# Fitting a minibinder to ATP synthase subunit E

The surface this binder covers on ATP synthase subunit E, from Alphaproteobacteria, is mostly helical, with nonpolar side chains interspersed with charged ones. The binder has 82 residues and lays two helices against it. All structures and binding effects described here are computed, not measured.

Target sequence: MSQDRTISHGVDALIDRLRNDGVAAGQAEAEKLRSEAKAEAARILADAKREADDYQKKARTESDNYREAGEEALNTAMRDAVLTMKAGLTDRFKKDVERLVTKEMADPDLLKQMILEVVGRATEGAKLDGKVQVILPTKIATQEDIKQNADDIQSGKLTKYVLGLTAKMLKENVELHASDDTQEGIRVRAEDQGVVLDLSDKAVASLLMEHLQPRFRAVLEGVIR

Starting binder: MKKIEILLFFYFLKAFFKEFSKALEEKDEENEEMTPEEKLKAWIFFEVLADFVEFLRKKSDELDEEFKKMYKEIRKKRKKYE

The predicted pose of the binder on its target:
């Protein structure tokens, strides 16, 4: 009886110790799980922040690359537009020069001066082999007008232009021919050479543009960059 | 450069200056205001003419005074469009 009560009392004390140890262990395990959960949450947030920062860095880099590529594309397009504008202005200038030369070379007084200068050079300054042929514009003289005047002293439009030239110069050195195209101005041909002097409107405009076009371009480049 | 080429260039430069100056004077008489682009084109045109006239002047003794006179007139017109 007394030993049974002592055993029962010892068993009760063991049960109480196991309960208290179990509760303490459960509380310690719960605190450990909370601490581990908090640490895991902090790690997840830190990783998420790092990934967000890396994504933001990558996005900024790609944005900067696209912006820089876009700026280069825009600069190239602007440069091409400027070059096209300069080419257009230069082409307009060339066409204006050509138009004005053609207009001025339709002037009978200029044509007379050109013929007289050519004849003067043929007799005074430049020695040309054989006869010199002066090709007149079709508007002033056709080939038929020239033939008509060669056979008949009385003549039309051709005679007015030739009156500025001495018959001696024409007889000895210079023949008059009609152009077979619509060019203005004159061309000079030597008997044993091709065209010796091209003073057609196209040739004179081209020659004038050889001097004007580089100057136009230089001024244009100085103003429009 | 041949004498005939210089003579022709002088004649055409005179014609260019006359025709362009006439067109600008007609714009003034009609009270049309020139755009900045039109002023620039006029300035470029007179600058090119002036430069070429001076080049030709160096190439010709016979036309020296004529080129000098033309240069002065071109510069006077150009000043209006600066």
């Amino acid at each position: 009886m007394s030993q049974d009560r002592t055993i029962s009392h010892g068993v009760d004390a063991l049960i109480d110790r196991l309960r208290n140890d179990g509760v303490a262990a459960g509380q310690a395990e719960a605190e450990k799980l909370r601490s581990e959960a908090k640490a895991e949450a902090a790690r997840i947030l830190a990783d998420a922040k790092r990934e967000a920062d890396d994504y933001q860095k990558k996005a900024r880099t790609e944005s900067d690359n696209y912006r820089e590529a876009g700026e280069e594309a825009l600069n190239t397009a602007m440069r091409d537009a400027v070059l096209t504008m300069k080419a257009g202005l230069t082409d307009r200038f060339k066409k204006d020069v050509e138009r004005l030369v053609t207009k001025e070379m339709a002037d009978p007084d200029l044509l007379k001066q050109m013929i007289l200068e050519v004849v003067g050079r043929a007799t005074e300054g430049a020695k040309l082999d054989g006869k010199v042929q002066v090709i007149l514009p079709t508007k002033i003289a056709t080939q038929e007008d020239i033939k008509q005047n060669a056979d008949d002293i009385q003549s039309g439009k051709l005679t007015k232009y030739v009156l500025g030239l001495t018959a001696k110069m024409l007889k000895e050195n210079v023949e008059l021919h009609a152009s077979d195209d619509t060019q203005e101005g004159i061309r000079v041909r030597a008997e044993d050479q091709g065209v010796v002097l091209d003073l057609s409107d196209k040739a004179v405009a081209s020659l004038l543009m050889e001097h004007l076009q580089p100057r136009f371009r230089a001024v244009l480049e100085g103003v429009i960059r | 450069m041949k004498k005939i080429e210089i003579l022709l260039f002088f004649y055409f430069l005179k014609a260019f200056f006359k025709e362009f100056s006439k067109a600008l004077e007609e714009k003034d008489e009609e009270n049309e205001e020139m755009t900045p682009e039109e002023k620039l084109k006029a300035w470029i045109f007179f600058e090119v003419l002036a430069d070429f006239v001076e080049f030709l002047r160096k190439k010709s003794d016979e036309l020296d005074e004529e080129f000098k006179k033309m240069y002065k007139e071109i510069r006077k017109k150009r000043k209006k469009y600066e």

Each step makes one or more substitutions in the parent, the best design so far, and is compared with it. Substitutions always refer to the binder.

## The two binder helices

Q: Binder Phe45, in helix 2, only grazes target Phe93. What does F45R do?

A: It is predicted to improve binding and is carried forward. Arg45 forms a salt bridge with target Asp96, probably a better use of the position than a ring with little to rest on. The binder also shifts, and its Tyr11 loses a hydrogen bond to target Asp107.

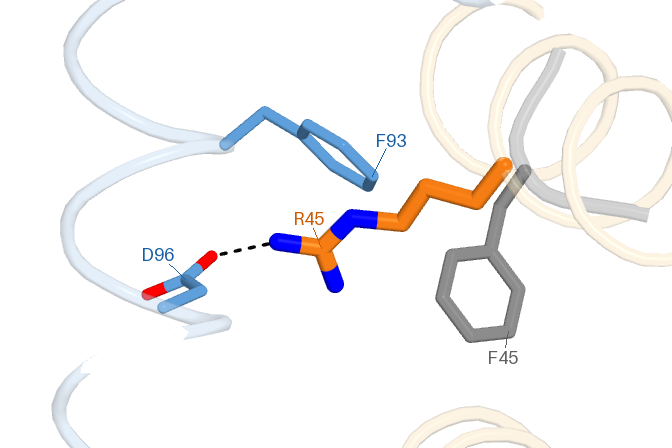
F45R beside target Phe93 and Asp96, with the old side chain gray, the new one orange and target residues blue. Dashes in these pictures mark polar contacts in a single prediction; the text follows the consensus of the predictions, so the two can differ.

Q: Binder Glu5 lies against target Leu207, Leu40 against target Val223, and Lys41 near the likewise positive target Arg92. How does E5F/L40M/K41E fare?

A: The calculation favors it, making it the parent. Phe5 adds target Leu197 and Leu199, Met40 adds target Met85 and Ile224, and Glu41 touches target Leu89 while pairing with Arg92. Broader nonpolar contact and a repulsion turned into attraction may both help, but their contributions cannot be separated.

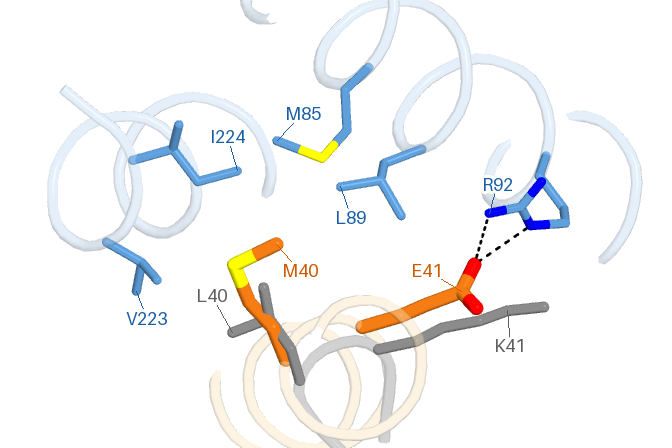
L40M/K41E with target Met85, Leu89, Arg92, Val223 and Ile224.

## Along helix 1

Q: Binder Leu7 just brushes target Glu117. Does L7S matter?

A: Predicted binding is about the same, and the parent stays. Ser7 makes no lasting contact with the target, and the leucine probably had little to contribute.

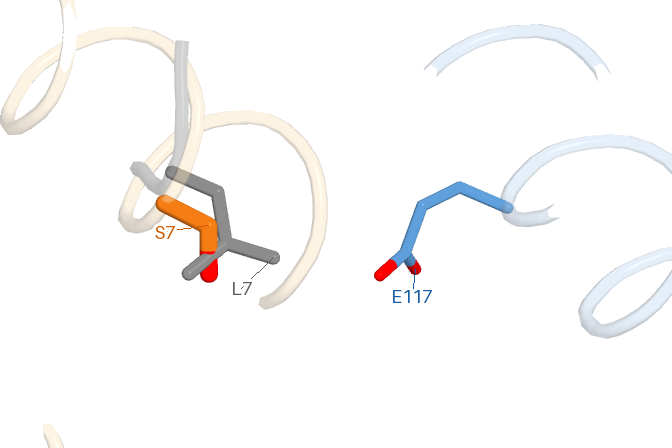
L7S near target Glu117.

Q: Binder Phe12 nestles among target Val101, Glu104, Met105, Leu110 and Val204. What follows from F12L?

A: The calculation shows no clear preference, so Phe12 remains. Leu12 keeps only target Val101 and Glu104, but binder Leu8 picks up target Leu110 and Val204. A neighbor may thus compensate for a smaller side chain that is still nonpolar.

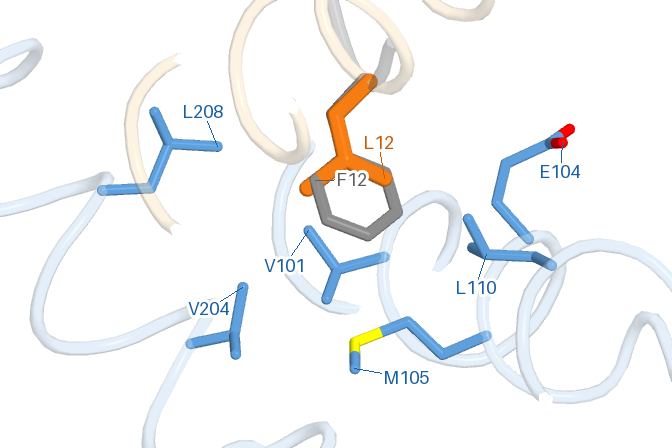
F12L among target Val101, Glu104, Met105, Leu110 and Val204.

Q: Binder Phe16 rests on target Phe93, Asp96, Val97 and Leu100. What about F16L?

A: This step is neutral in the calculation and is not kept. Leu16 retains target Val97 and Leu100, while binder Phe20 now meets target Phe93, perhaps making up for the missing ring.

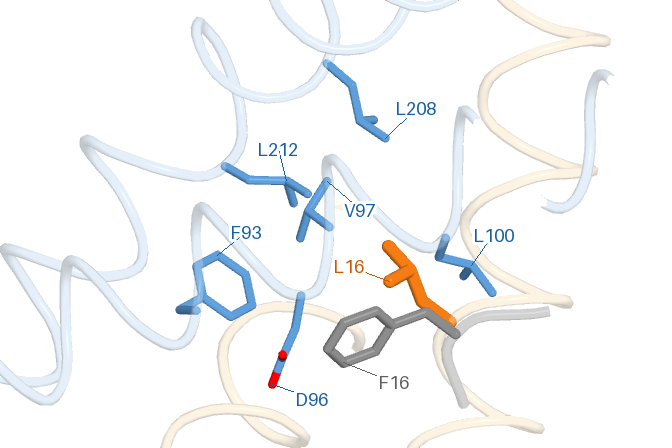
F16L with target Phe93, Asp96, Val97 and Leu100.

Q: Near binder Phe12 and its largely nonpolar pocket, Ala15 touches target Leu100 and Glu104. Binder Glu19 also touches Leu100 and forms salt bridges with target Arg99 and Lys103. What does F12D/A15G/E19L do?

A: It is predicted to impair binding severely and is discarded. The binder can no longer be placed reliably, so new contacts are unknown. Plausibly, aspartate is costly to bury beside target Glu104, glycine loosens the helix, and leucine forfeits the salt bridges. No single substitution can be blamed.

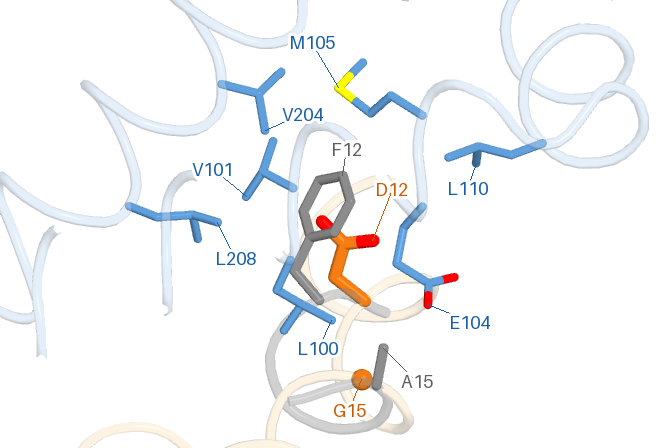
F12D/A15G with target Leu100, Val101, Glu104, Met105, Leu110 and Val204.

Q: Binder Ile4 touches target Glu117 and Leu199, Phe16 covers the patch around target Val97, and Leu49 in helix 2 has no consistent partner. How does I4F/F16L/L49Y compare?

A: It is computed to be about level with the parent, which stays. Phe4 adds target Val118 and Arg121. Leu16 gives up target Phe93 and Asp96, while Tyr49 reaches Phe93. Losses elsewhere, including binder Phe5 leaving target Leu207, may offset the gains.

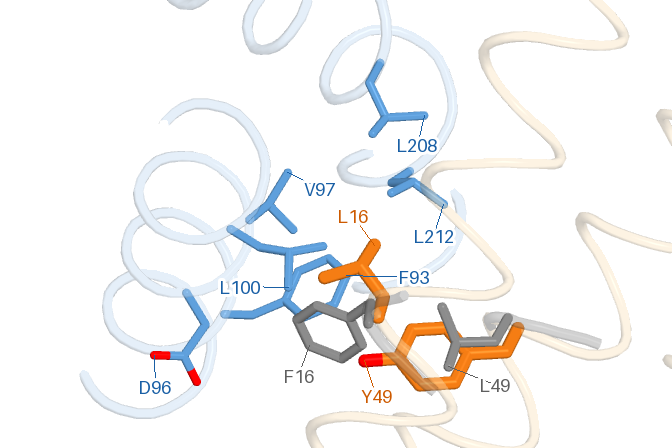
F16L/L49Y with target Phe93, Asp96, Val97 and Leu100.

Q: Binder Ile4 lies by target Glu117 and Leu199, while Phe12 and Ala15 share target Glu104. What is the effect of I4F/F12L/A15K?

A: Predicted binding hardly changes, and none of these is adopted. Phe4 gains target Met114 as binder Leu8 loses it, and Leu12 meets target Glu104 and Leu208. Lys15 keeps the alanine's partners without forming a salt bridge. The contacts seem redistributed more than strengthened.

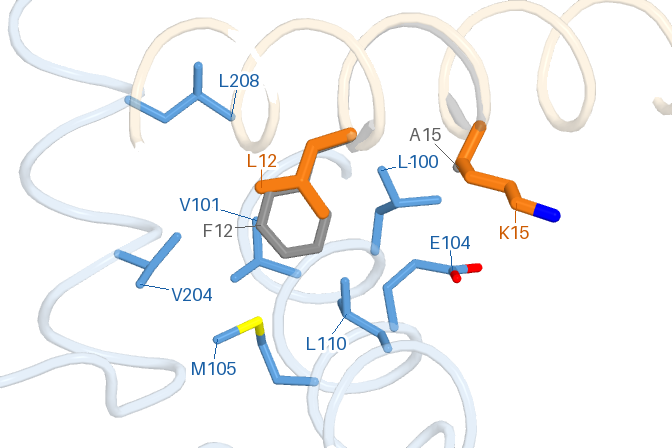
F12L/A15K with target Leu100, Val101, Glu104 and Leu208.

## Helix 2 and the target's C-terminal stretch

Q: Binder Phe52 sits against target Leu208, His211, Leu212 and Arg215. What happens with F52Q?

A: It is strongly disfavored by the calculation, and Phe52 stays. No dependable bound arrangement emerges. A polar amide probably cannot replace a broad ring against the target's leucines. Because this substitution stands alone, the effect can be assigned to position 52.

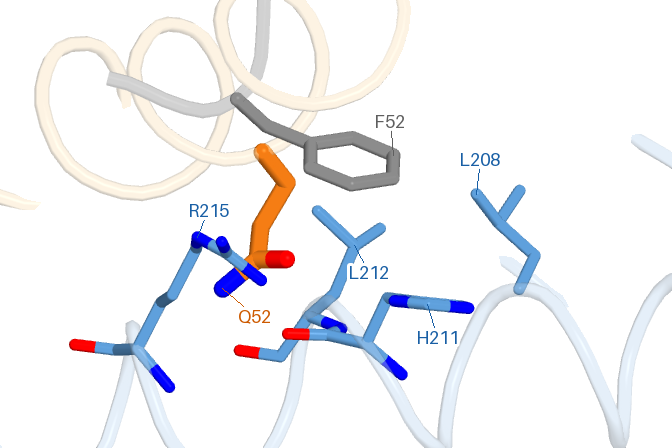
F52Q, laid onto the parent's pose, with target Leu208, His211, Leu212 and Arg215.

Q: Binder Trp43 leans on target Val219 and Val223. Does W43F make a difference?

A: The prediction is essentially unchanged, and the parent is retained. Phe43 touches only Val223, suggesting that the larger ring's extra reach is dispensable.

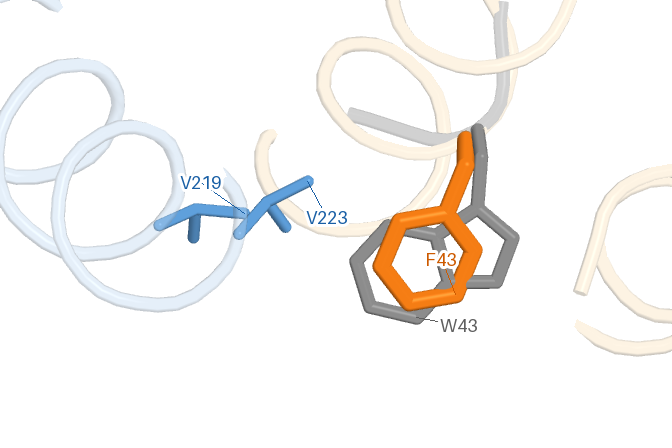
W43F beside target Val219 and Val223.

Q: Binder Phe5 spans target Leu197, Leu199 and Leu207. Binder Arg45 pairs with target Asp96, touches Phe93 and lies near Arg92, while binder Phe52 occupies the site around target Leu212. How does F5L/R45K/F52I fare?

A: It is predicted to impair binding and is dropped. Lys45 preserves the salt bridge but leaves Phe93. Leu5 holds only target Leu207, and Ile52 only target Leu212 and Arg215. Reduced packing is the likely cause, though this step cannot show which loss matters most.

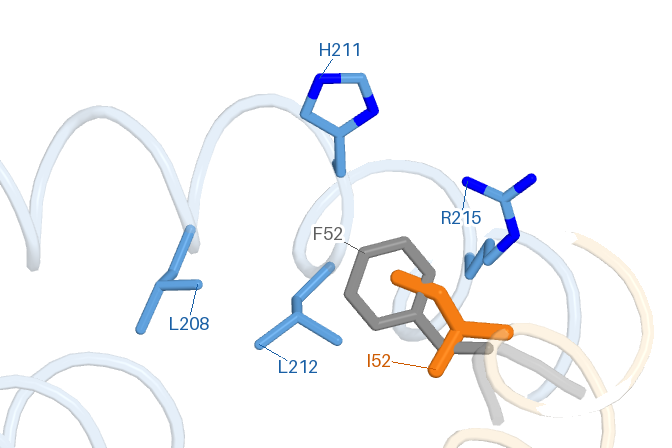
F52I with target Leu208, His211, Leu212 and Arg215.

## Helix 1 and the tip of helix 2

Q: Binder Ile4 contacts target Glu117 and Leu199. What does I4F do alone?

A: The calculation rates it about equal to the parent, so Ile4 stays. Phe4 adds target Met114, but binder Phe5 loses target Leu197, possibly an even trade.

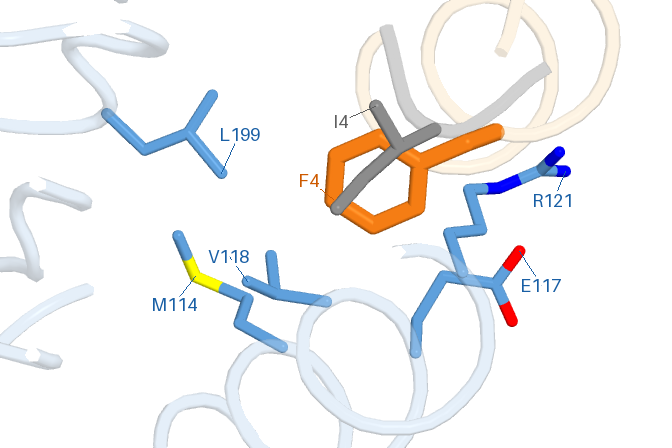
I4F with target Met114, Glu117, Val118, Arg121 and Leu199.

Q: Binder Ile4 has those same partners, and Ala15 and Phe16 both touch target Leu100. What comes of I4F/A15K/F16L?

A: Modelled binding is much the same, and the parent stands. Phe4 adds target Met114 and Arg121, whereas Lys15 touches only target Glu104, and Leu16 only target Val97 and Leu100. Gains at one end of the helix may balance losses farther along.

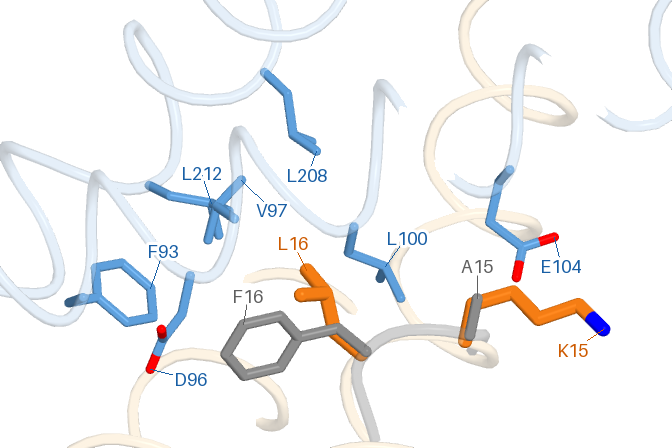
A15K/F16L with target Phe93, Val97, Leu100 and Glu104.

Q: Binder Leu7 scarcely reaches target Glu117. What does the bulkier L7Y do?

A: It makes little predicted difference and is not kept. Tyr7 does settle against Glu117, but with serine, leucine and tyrosine all faring alike, this position appears peripheral.

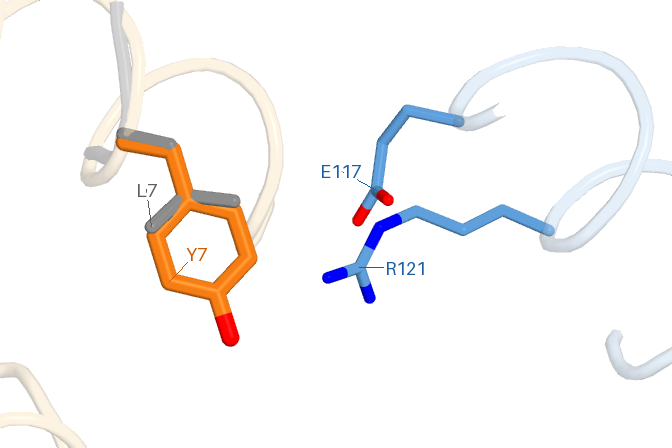
L7Y near target Glu117 and Arg121.

Q: Binder Glu37 touches target Met85 and forms a salt bridge with Arg92. How does E37Q compare?

A: The calculation finds them about even, so Glu37 remains. Gln37 loses the bridge and only skims target Met85 and Leu89. Binder Glu41 also pairs with Arg92, which may make the lost bridge redundant.

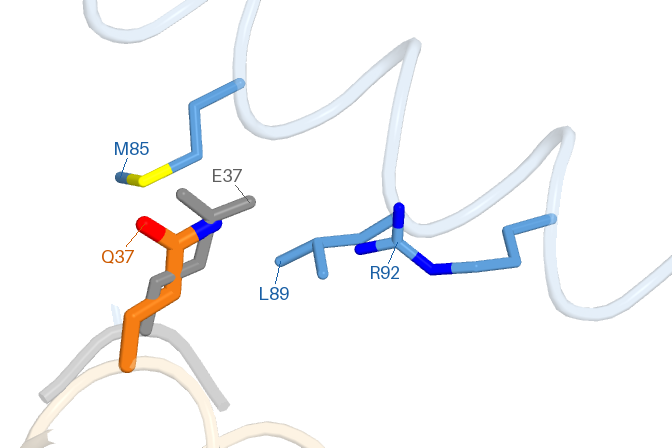
E37Q with target Met85, Leu89 and Arg92.

## The interface as a whole

The best design carries E5F/L40M/K41E/F45R, from the first two steps. It is predicted to bind better than the starting design, and its interface is modelled with confidence.

Final binder: MKKIFILLFFYFLKAFFKEFSKALEEKDEENEEMTPEEKMEAWIRFEVLADFVEFLRKKSDELDEEFKKMYKEIRKKRKKYE

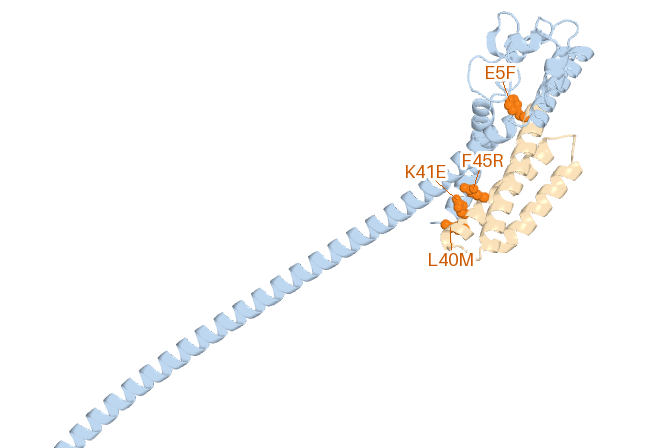
The final complex, with the target pale blue, the binder pale orange and side chains that differ from the start as orange spheres.

The predictions favor a binder with a broad nonpolar face. The clearest case is phenylalanine at binder position 52, against target Leu208 and Leu212. Binder Phe5 and Met40 extend that face, although their support comes from combined substitutions. Binder positions 12 and 16 sit in nonpolar patches and each accept phenylalanine or leucine.

Around this face, the calculation favors complementary charges: arginine at binder position 45 for target Asp96 and, as part of a combination, glutamate at 41 for target Arg92. Extra bulk at binder positions 4 and 7 brings no predicted gain, and positions 37 and 43 tolerate conservative changes.

The predictions argue against polar glutamine at 52, against shrinking the side chains at 5, 45 and 52 together, and against combining an acid at 12 with glycine at 15 and the loss of binder Glu19's salt bridges.